# Tuning a minibinder against a Pseudomonas DUF2441 protein

The target, a DUF2441 domain-containing protein from Pseudomonas: MSDIKEMIVYHAAPIMLGEGGIILPGNWGRMLKRYTDVSAVLLRESILESVRALRFPEKPSRMTSLFAIESLDAAIAYRDSNCPHNLIYELIVDDSDLTIHRGDYSFSMPPGQYLLDGLHQMAEMYWSEQPAEFVELVIPGPGKVMRVVG

The starting minibinder, 93 residues long: SNMRYSDFNPEDREAFEKIVALAKAALANDLDRDLLYAIFDEVLFYRRDHEPTPSFSAYLDVAGNYSIYAGSLGKEEAREAMEQLREIMERIL

Structure prediction before any mutation:
Amino acid sequence: MSDIKEMIVYHAAPIMLGEGGIILPGNWGRMLKRYTDVSAVLLRESILESVRALRFPEKPSRMTSLFAIESLDAAIAYRDSNCPHNLIYELIVDDSDLTIHRGDYSFSMPPGQYLLDGLHQMAEMYWSEQPAEFVELVIPGPGKVMRVVG
Amino acid sequence: SNMRYSDFNPEDREAFEKIVALAKAALANDLDRDLLYAIFDEVLFYRRDHEPTPSFSAYLDVAGNYSIYAGSLGKEEAREAMEQLREIMERIL
């Protein structure tokens, strides 16, 4: 029997998703590419990707990944704070050949920094440090919808 | 939320009907991703260029979520998502 390399993760989505459906990675990146104005979110994401590409090229890009949370309780906390109308789905992800990154989605910057310096330092920390409280998974692969759980 | 169509001003109504037409076009054209993204683009450009009423703003959020997410789904799931969007929006007409 081959080694099982599947993980159960939790994904908040704003639409109805059917059991057995496949979510492809990269939705966030496709959305960011369509921004029509300057935004703090776009600036942050641009710096995150620039730092990744230059300094951490082995890490999965946020632009081409699926985002999920490791525990249901954390997913509920995330949903309630950031997207209260979203449903939470249990997904199965085959991680056999994936490099998955655990990132700190608080995007905290050190105090006393100019904005661009602070964002670059935040991006370095995002790719290099282990998060403690606000943990998201950056998954460069698809997820299979198992059921609605919250 | 479920907003009343009578609350829309003429610009909002025109954009609303365009989004419904694009959703129908996507369903008729095998969920062509360009048509799915045209819905998302309509949402973004309308918000950039206009001030949607609160009633319409809620529908713009729904349309944006469904259209961009459908582009990340398999064909059958994308069809279901677009059918849901069309039903949600047509319910008010």

Binder helix 2 lies against the target's Met31, Arg34 and Thr36. Helix 3 runs from the target loop holding Pro14 and Ile15 toward Asn27 and Arg30, on a target helix. The binder's next loop and helix 4 meet a target strand, Gly21 to Ile23.

Every structure and binding effect here is computed, not measured. Each mutant is built on and compared with the baseline, the best design so far.

## Helix 2 and the target's charged patch

R48K changes a binder arginine that only grazes target Thr36 and Asp37. The calculation has no real preference, so the baseline stays. Lys48 forms a salt bridge with target Asp37, and binder Tyr37 gains a hydrogen bond to target Arg30. Such polar contacts may add little because they compete with water.

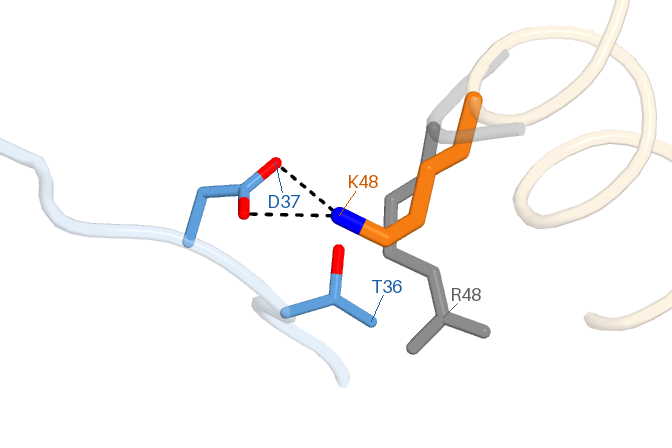
R48K beside target Thr36 and Asp37, with the old side chain gray, the new one orange and target residues blue. Throughout, dashed lines are the polar contacts of just the one model drawn; the discussion ignores those that don't recur across predictions.

Y37W+D41Q+F45K replaces binder Tyr37, which rests on target Arg34, binder Asp41, which forms a salt bridge with that arginine, and binder Phe45, which lies against target Thr36. The calculation strongly disfavors this mutant and cannot place it reliably. Removing an acid and adding a lysine near a positive patch may be responsible, though no single change can be blamed.

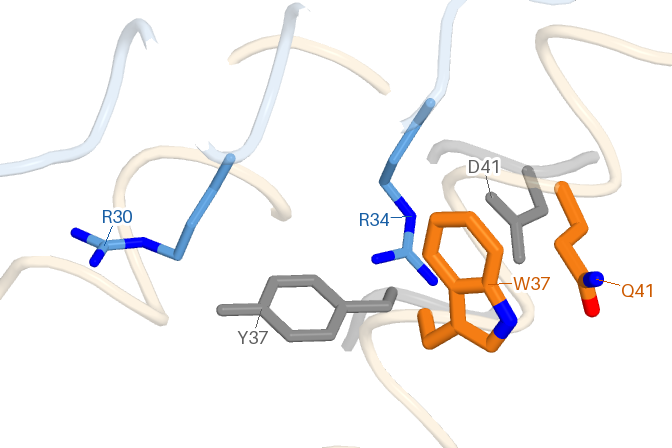
Y37W and D41Q laid onto the earlier design's pose, near target Arg30 and Arg34.

Y37D trades the binder ring lying on target Arg34 for a short acid. It is neither favored nor disfavored, and is not kept. The aspartate still touches Arg34 and adds a salt bridge to it, perhaps just repaying the loss of the ring's surface.

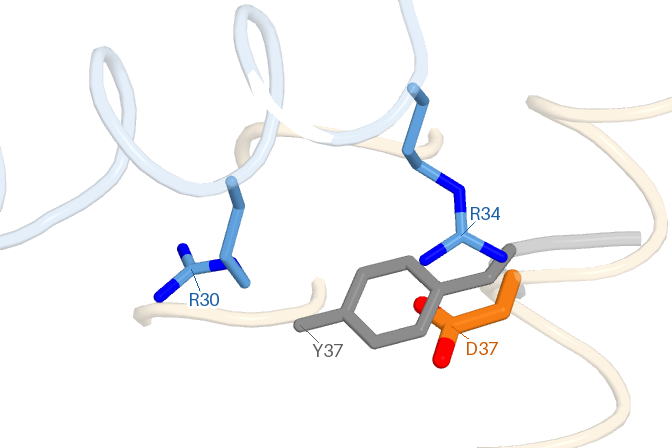
Y37D with target Arg30 and Arg34.

## The loop beside the target strand

G74D adds a side chain where the binder loop only brushes target Ile22. The calculation favors it, and Asp74 joins the baseline. Contact with Ile22 remains marginal, but binder Glu77 gains a hydrogen bond to the backbone of target Gly18. The benefit may be indirect, since replacing a flexible glycine can steady a loop.

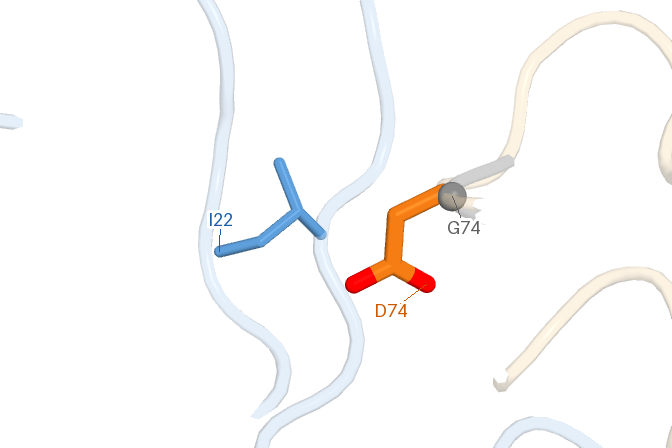
G74D next to target Ile22.

## Across helices 2 and 3

Y37W+N65L+Y69V alters both helices. Binder Tyr37 and Asn65 touch target Arg34 and Pro14, respectively, while binder Tyr69 hydrogen-bonds to target His11 and covers target Ala13, Pro14 and Ile15. The mutant is heavily disfavored, with no dependable bound arrangement. Valine fits helices poorly and its side chain cannot hydrogen-bond, which may contribute.

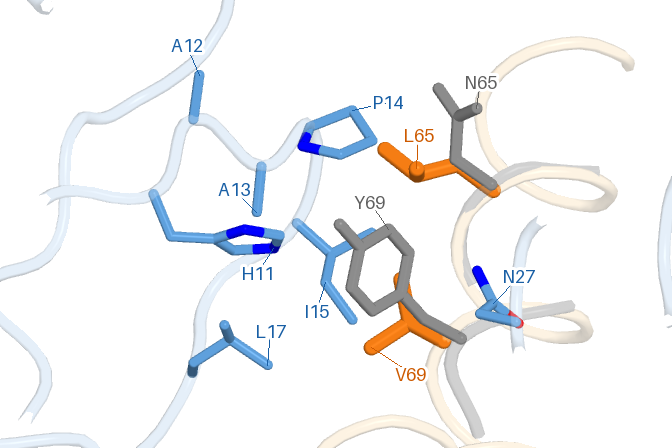
Y69V and N65L laid onto the earlier design's pose, near target His11 to Ile15, Leu17 and Asn27.

Y37H+Y69F+S72F changes those same tyrosines along with binder Ser72, which pairs backbone to backbone with target Leu24 and hydrogen-bonds to target Asn27 and Arg30. The calculation disfavors it by a wide margin. Its position on the target is uncertain, plausibly because a bulky ring cannot take over the serine's close polar contacts.

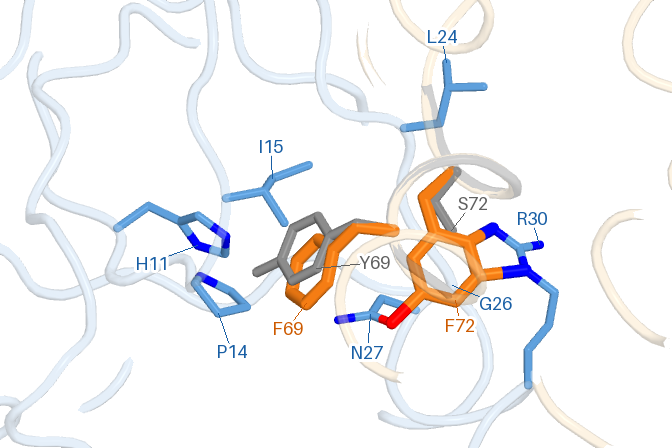
S72F and Y69F with target His11, Ile15, Leu24, Asn27 and Arg30.

In D41L+F45L+I68V, the original binder residues supply, in order, a salt bridge to target Arg34 and packing against target Thr36 and Met31. This combination is strongly disfavored and yields no trustworthy complex. Losing the charge pair while shrinking nonpolar side chains probably removes too much support.

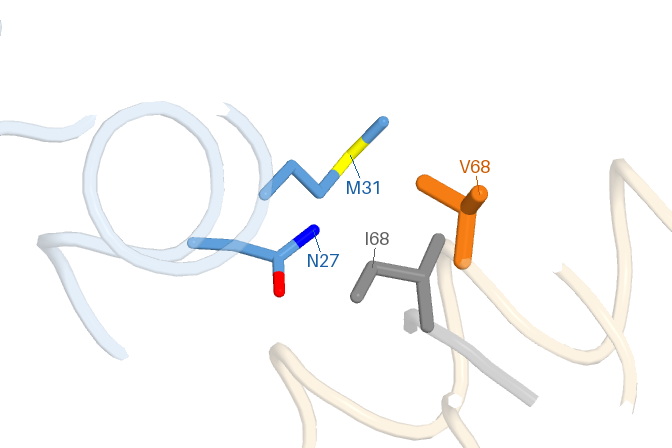
I68V near target Asn27 and Met31.

N65F+Y69T+G71A stays within helix 3, where binder Asn65 meets target Pro14, binder Tyr69 reaches from target His11 to Ile15, and binder Gly71 skims target Arg30. The calculation sharply disfavors the mutant. No convincing placement emerges, so crowding by the phenylalanine or alanine and poor reach by the threonine remain guesses.

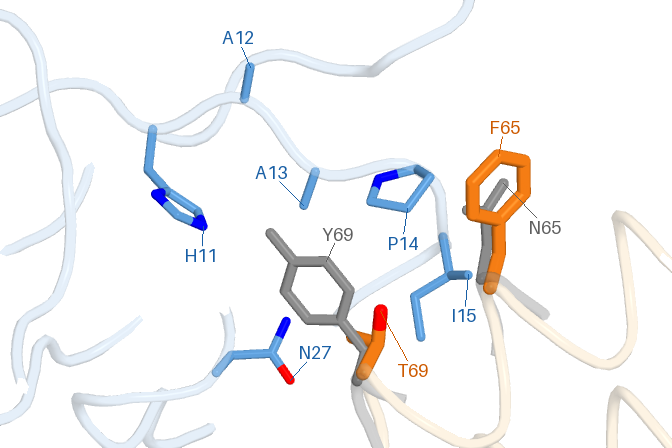
Y69T and N65F with target His11 to Ile15 and Asn27.

Y37E puts glutamate in place of the binder tyrosine on target Arg34. The change is disfavored by the calculation. Glu37 forms a salt bridge with Arg34, and binder Leu44 and Glu77 pick up target Thr36 and Gly21, respectively, but binder Phe40 loses target Met31. Since aspartate is tolerated here, the trouble is more likely the longer side chain than its charge.

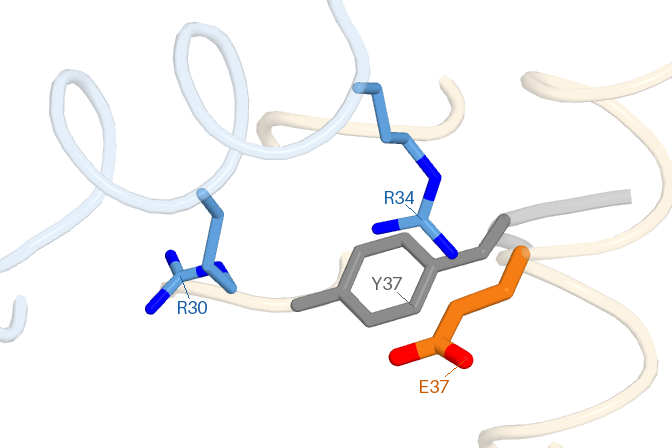
Y37E beside target Arg30 and Arg34.

L44E+N65L+A81W replaces binder Leu44, against target Arg34, binder Asn65, against target Pro14, and binder Ala81, which scarcely reaches target Ile15 from helix 4. The baseline is favored by far, and the mutant has no reliable pose. Tryptophan may crowd the target loop, or glutamate may be a poor substitute for the leucine's nonpolar surface.

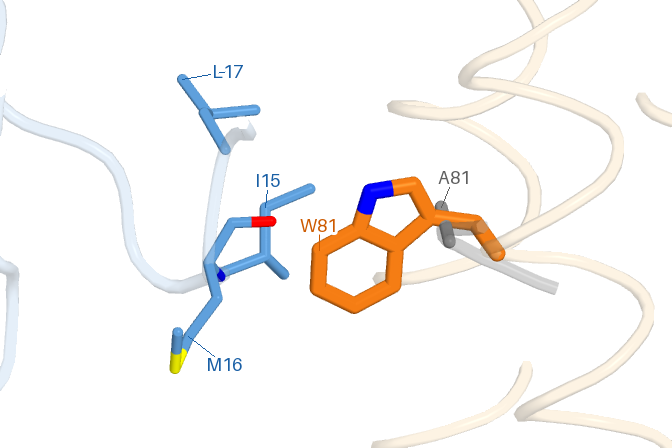
A81W near target Ile15, Met16 and Leu17.

## The helices and their flanking loops

R33H+R48Q+L73I involves binder Arg33, with no lasting target contact, binder Arg48, at the fringe of target Thr36 and Asp37, and binder Leu73, nestled against target Leu17 and Ile23. The calculation disfavors it. Ile73 keeps the leucine's partners, Gln48 hydrogen-bonds to Thr36, and binder Asp74 and Glu77 gain packing on the target strand. However, binder Leu44 loses target Arg34 and binder Ser72 loses its bond to target Arg30, losses that may outweigh the gains.

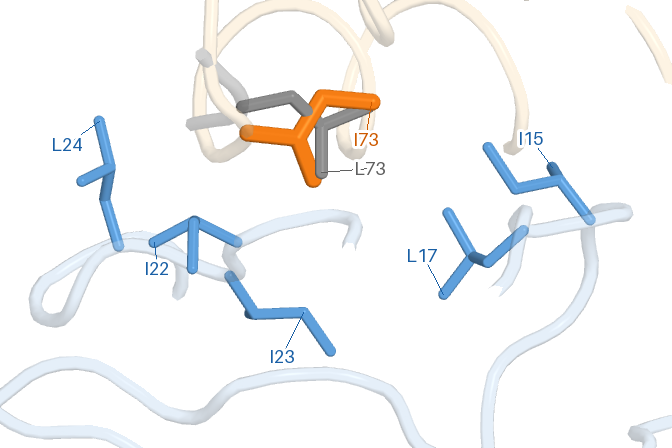
L73I among target Ile15, Leu17, Ile22, Ile23 and Leu24.

Y66Q+Y69H+S72W swaps out the binder tyrosines that touch target Ile15, plus the serine bonded to target Leu24, Asn27 and Arg30. It is very much disfavored, and its contacts cannot be modelled with confidence. As with the mutant containing S72F, a large ring at position 72 is a suspect, though neither mutant isolates it.

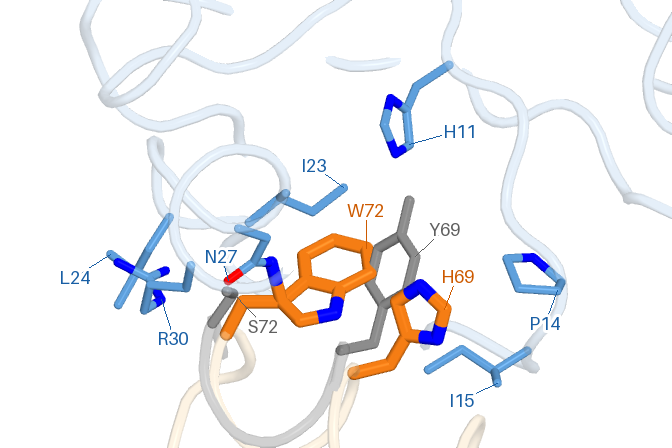
S72W and Y69H with target His11, Ile15, Leu24, Asn27 and Arg30.

D32S changes a binder loop residue that makes no consistent contact with the target. The calculation is indifferent, and Asp32 stays. The serine also finds no partner. Binder Tyr37 gains a hydrogen bond to target Arg30 and binder Asp74 settles against target Ile22, showing that added contacts need not improve a prediction.

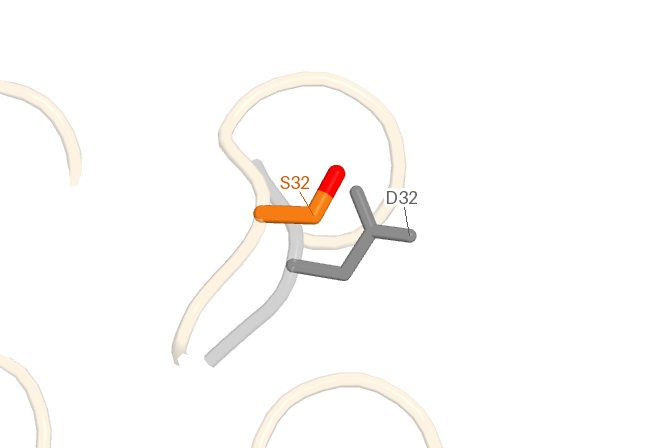
D32S, with no target residue close enough to draw.

L31G+Y37D+N65D combines a change at binder Leu31, a loop residue without a steady partner, with changes to the binder residues on target Arg34 and Pro14. The mutant comes out about level with the baseline and is set aside. Binder Asp37 forms salt bridges with target Arg30 and Arg34, and Asp65 stays on Pro14. Arg30 gains a hydrogen bond to the backbone of binder Ile68 but loses its bond to binder Ser72, so the effects may cancel.

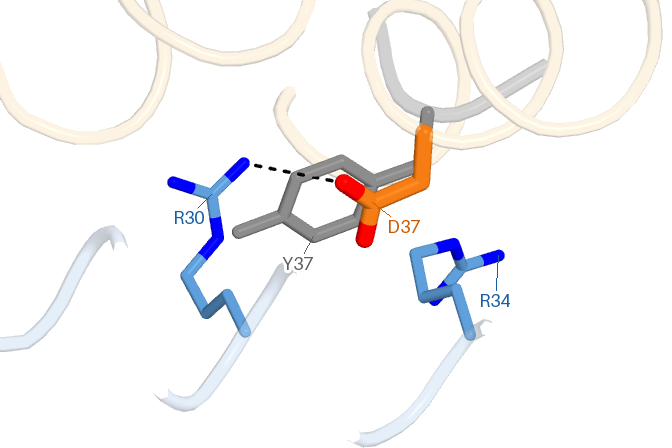
Y37D from L31G+Y37D+N65D, with target Arg30 and Arg34.

Y37D+R48K+E80R replaces the binder tyrosine on target Arg34, the binder arginine grazing target Thr36 and Asp37, and binder Glu80, which has no regular contact. This mutant is favored by the calculation, and all three changes enter the baseline. Binder Asp37 pairs with target Arg30 and Arg34, while Lys48 pairs with the target's own Asp37. Binder Asp74 now packs against target Ile22 and hydrogen-bonds to its backbone, although binder Phe40 loses target Met31. Neither Y37D nor R48K helps alone, so small benefits may be adding up, or Arg80 may act indirectly, as it has no steady target partner.

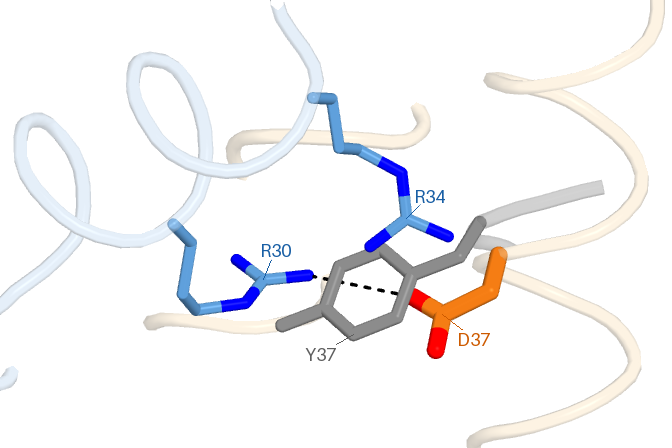
Y37D from Y37D+R48K+E80R, with target Arg30 and Arg34.

## Helix 3 and the target's Pro14 loop

F40Y+N65D+Y69N changes binder Phe40, on target Arg34, binder Asn65, on target Pro14, and binder Tyr69, which bonds to target His11 and covers target Ala13 to Ile15. The calculation favors the mutant, making it the baseline. Tyr40 and Asp65 keep their predecessors' contacts. Asn69 retains only Ile15 of the tyrosine's partners but gains a hydrogen bond to target Asn27. That bond may make up for the lost ring, although the credit cannot be divided among the changes.

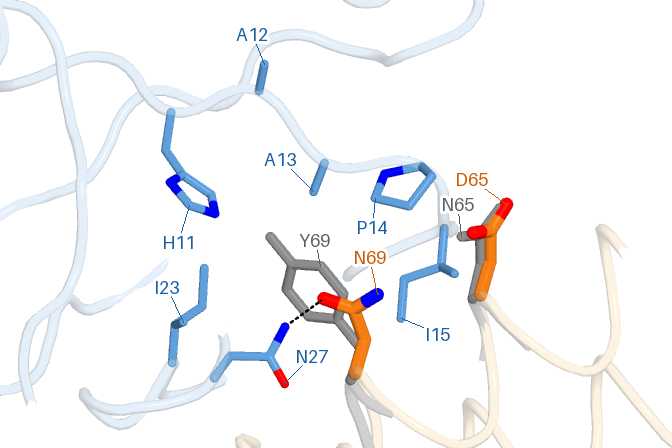
Y69N and N65D with target His11 to Ile15, Ile23 and Asn27.

## The scaffold and the interface rim

A23V+A25E+L31V alters binder helix 1 and the following loop, at positions with no sustained target contact. The calculation sees little difference, and the baseline holds. The new residues do not engage the target either, which probably explains the result.

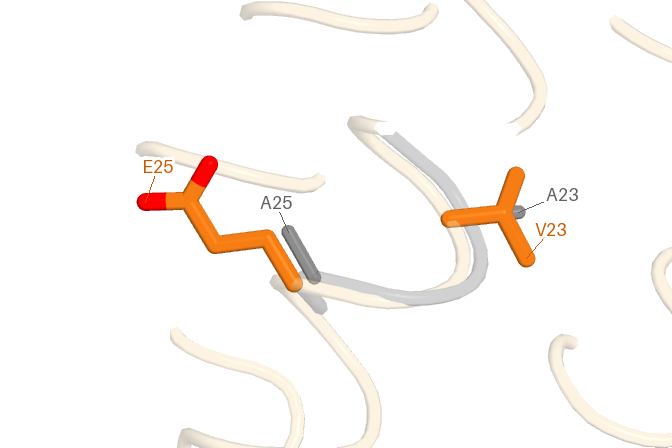
A23V and A25E, with no target residue near enough to show.

In L44M+Y66L+D74E, binder Leu44 and Tyr66 start out against target Arg34 and Ile15, respectively, while binder Asp74 touches target Ile22 and bonds to its backbone through both main chain and side chain. The mutant is disfavored by the calculation. Leu66 keeps Ile15, but Met44 only brushes target Arg34 and Thr36. Glu74 retains the backbone pairing and adds packing on target Leu24, yet loses the side-chain hydrogen bond. That loss and the looser fit at position 44 are plausible causes.

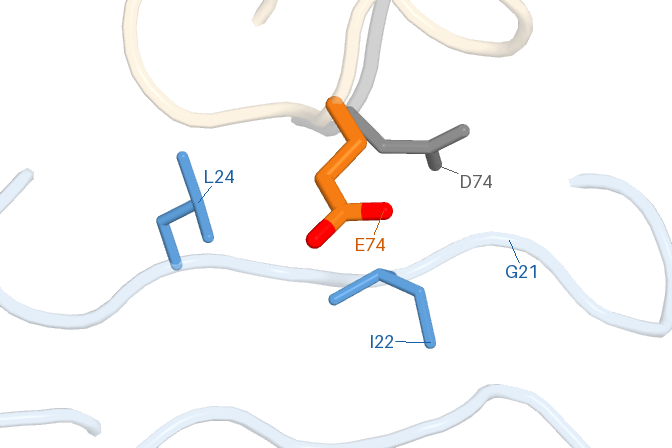
D74E beside target Gly21, Ile22 and Leu24.

## The whole interface

The best design overall carries Y37D+F40Y+R48K+N65D+Y69N+G74D+E80R. The calculation favors it greatly over the start and models its interface with confidence.

Its sequence: SNMRYSDFNPEDREAFEKIVALAKAALANDLDRDLLDAIYDEVLFYRKDHEPTPSFSAYLDVAGDYSINAGSLDKEEARRAMEQLREIMERIL

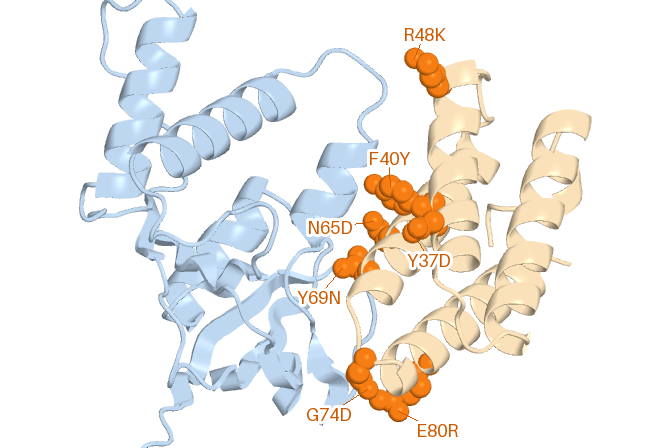
The final complex, with the target pale blue, the binder pale orange and side chains that differ from the start as orange spheres.

Against this target, the predictions favor short acids facing Arg30 and Arg34. Binder Asp37 and Asp41 provide the charge, while binder Tyr40 and Leu44 pack along Arg34. Nearby, binder Phe45 covers target Thr36, binder Ile68 covers target Met31, and binder Lys48 pairs with target Asp37. The changes at 37 and 48 are favored only in a combined mutant.

Across the rest of the site, the favored designs keep binder Tyr66 on target Ile15 and a nonpolar Leu73 on target Leu17 and Ile23. Compact polar residues supply the hydrogen bonds: binder Asn69 and Ser72 to target Asn27, and binder Asp74 to the backbone of target Ile22.

The predictions argue against glutamate at binder position 37. More tentatively, because these changes appear only in combinations, they also argue against large rings at 72 or 81, a longer acid at 74, and giving up Asp41, Leu44 or Phe45.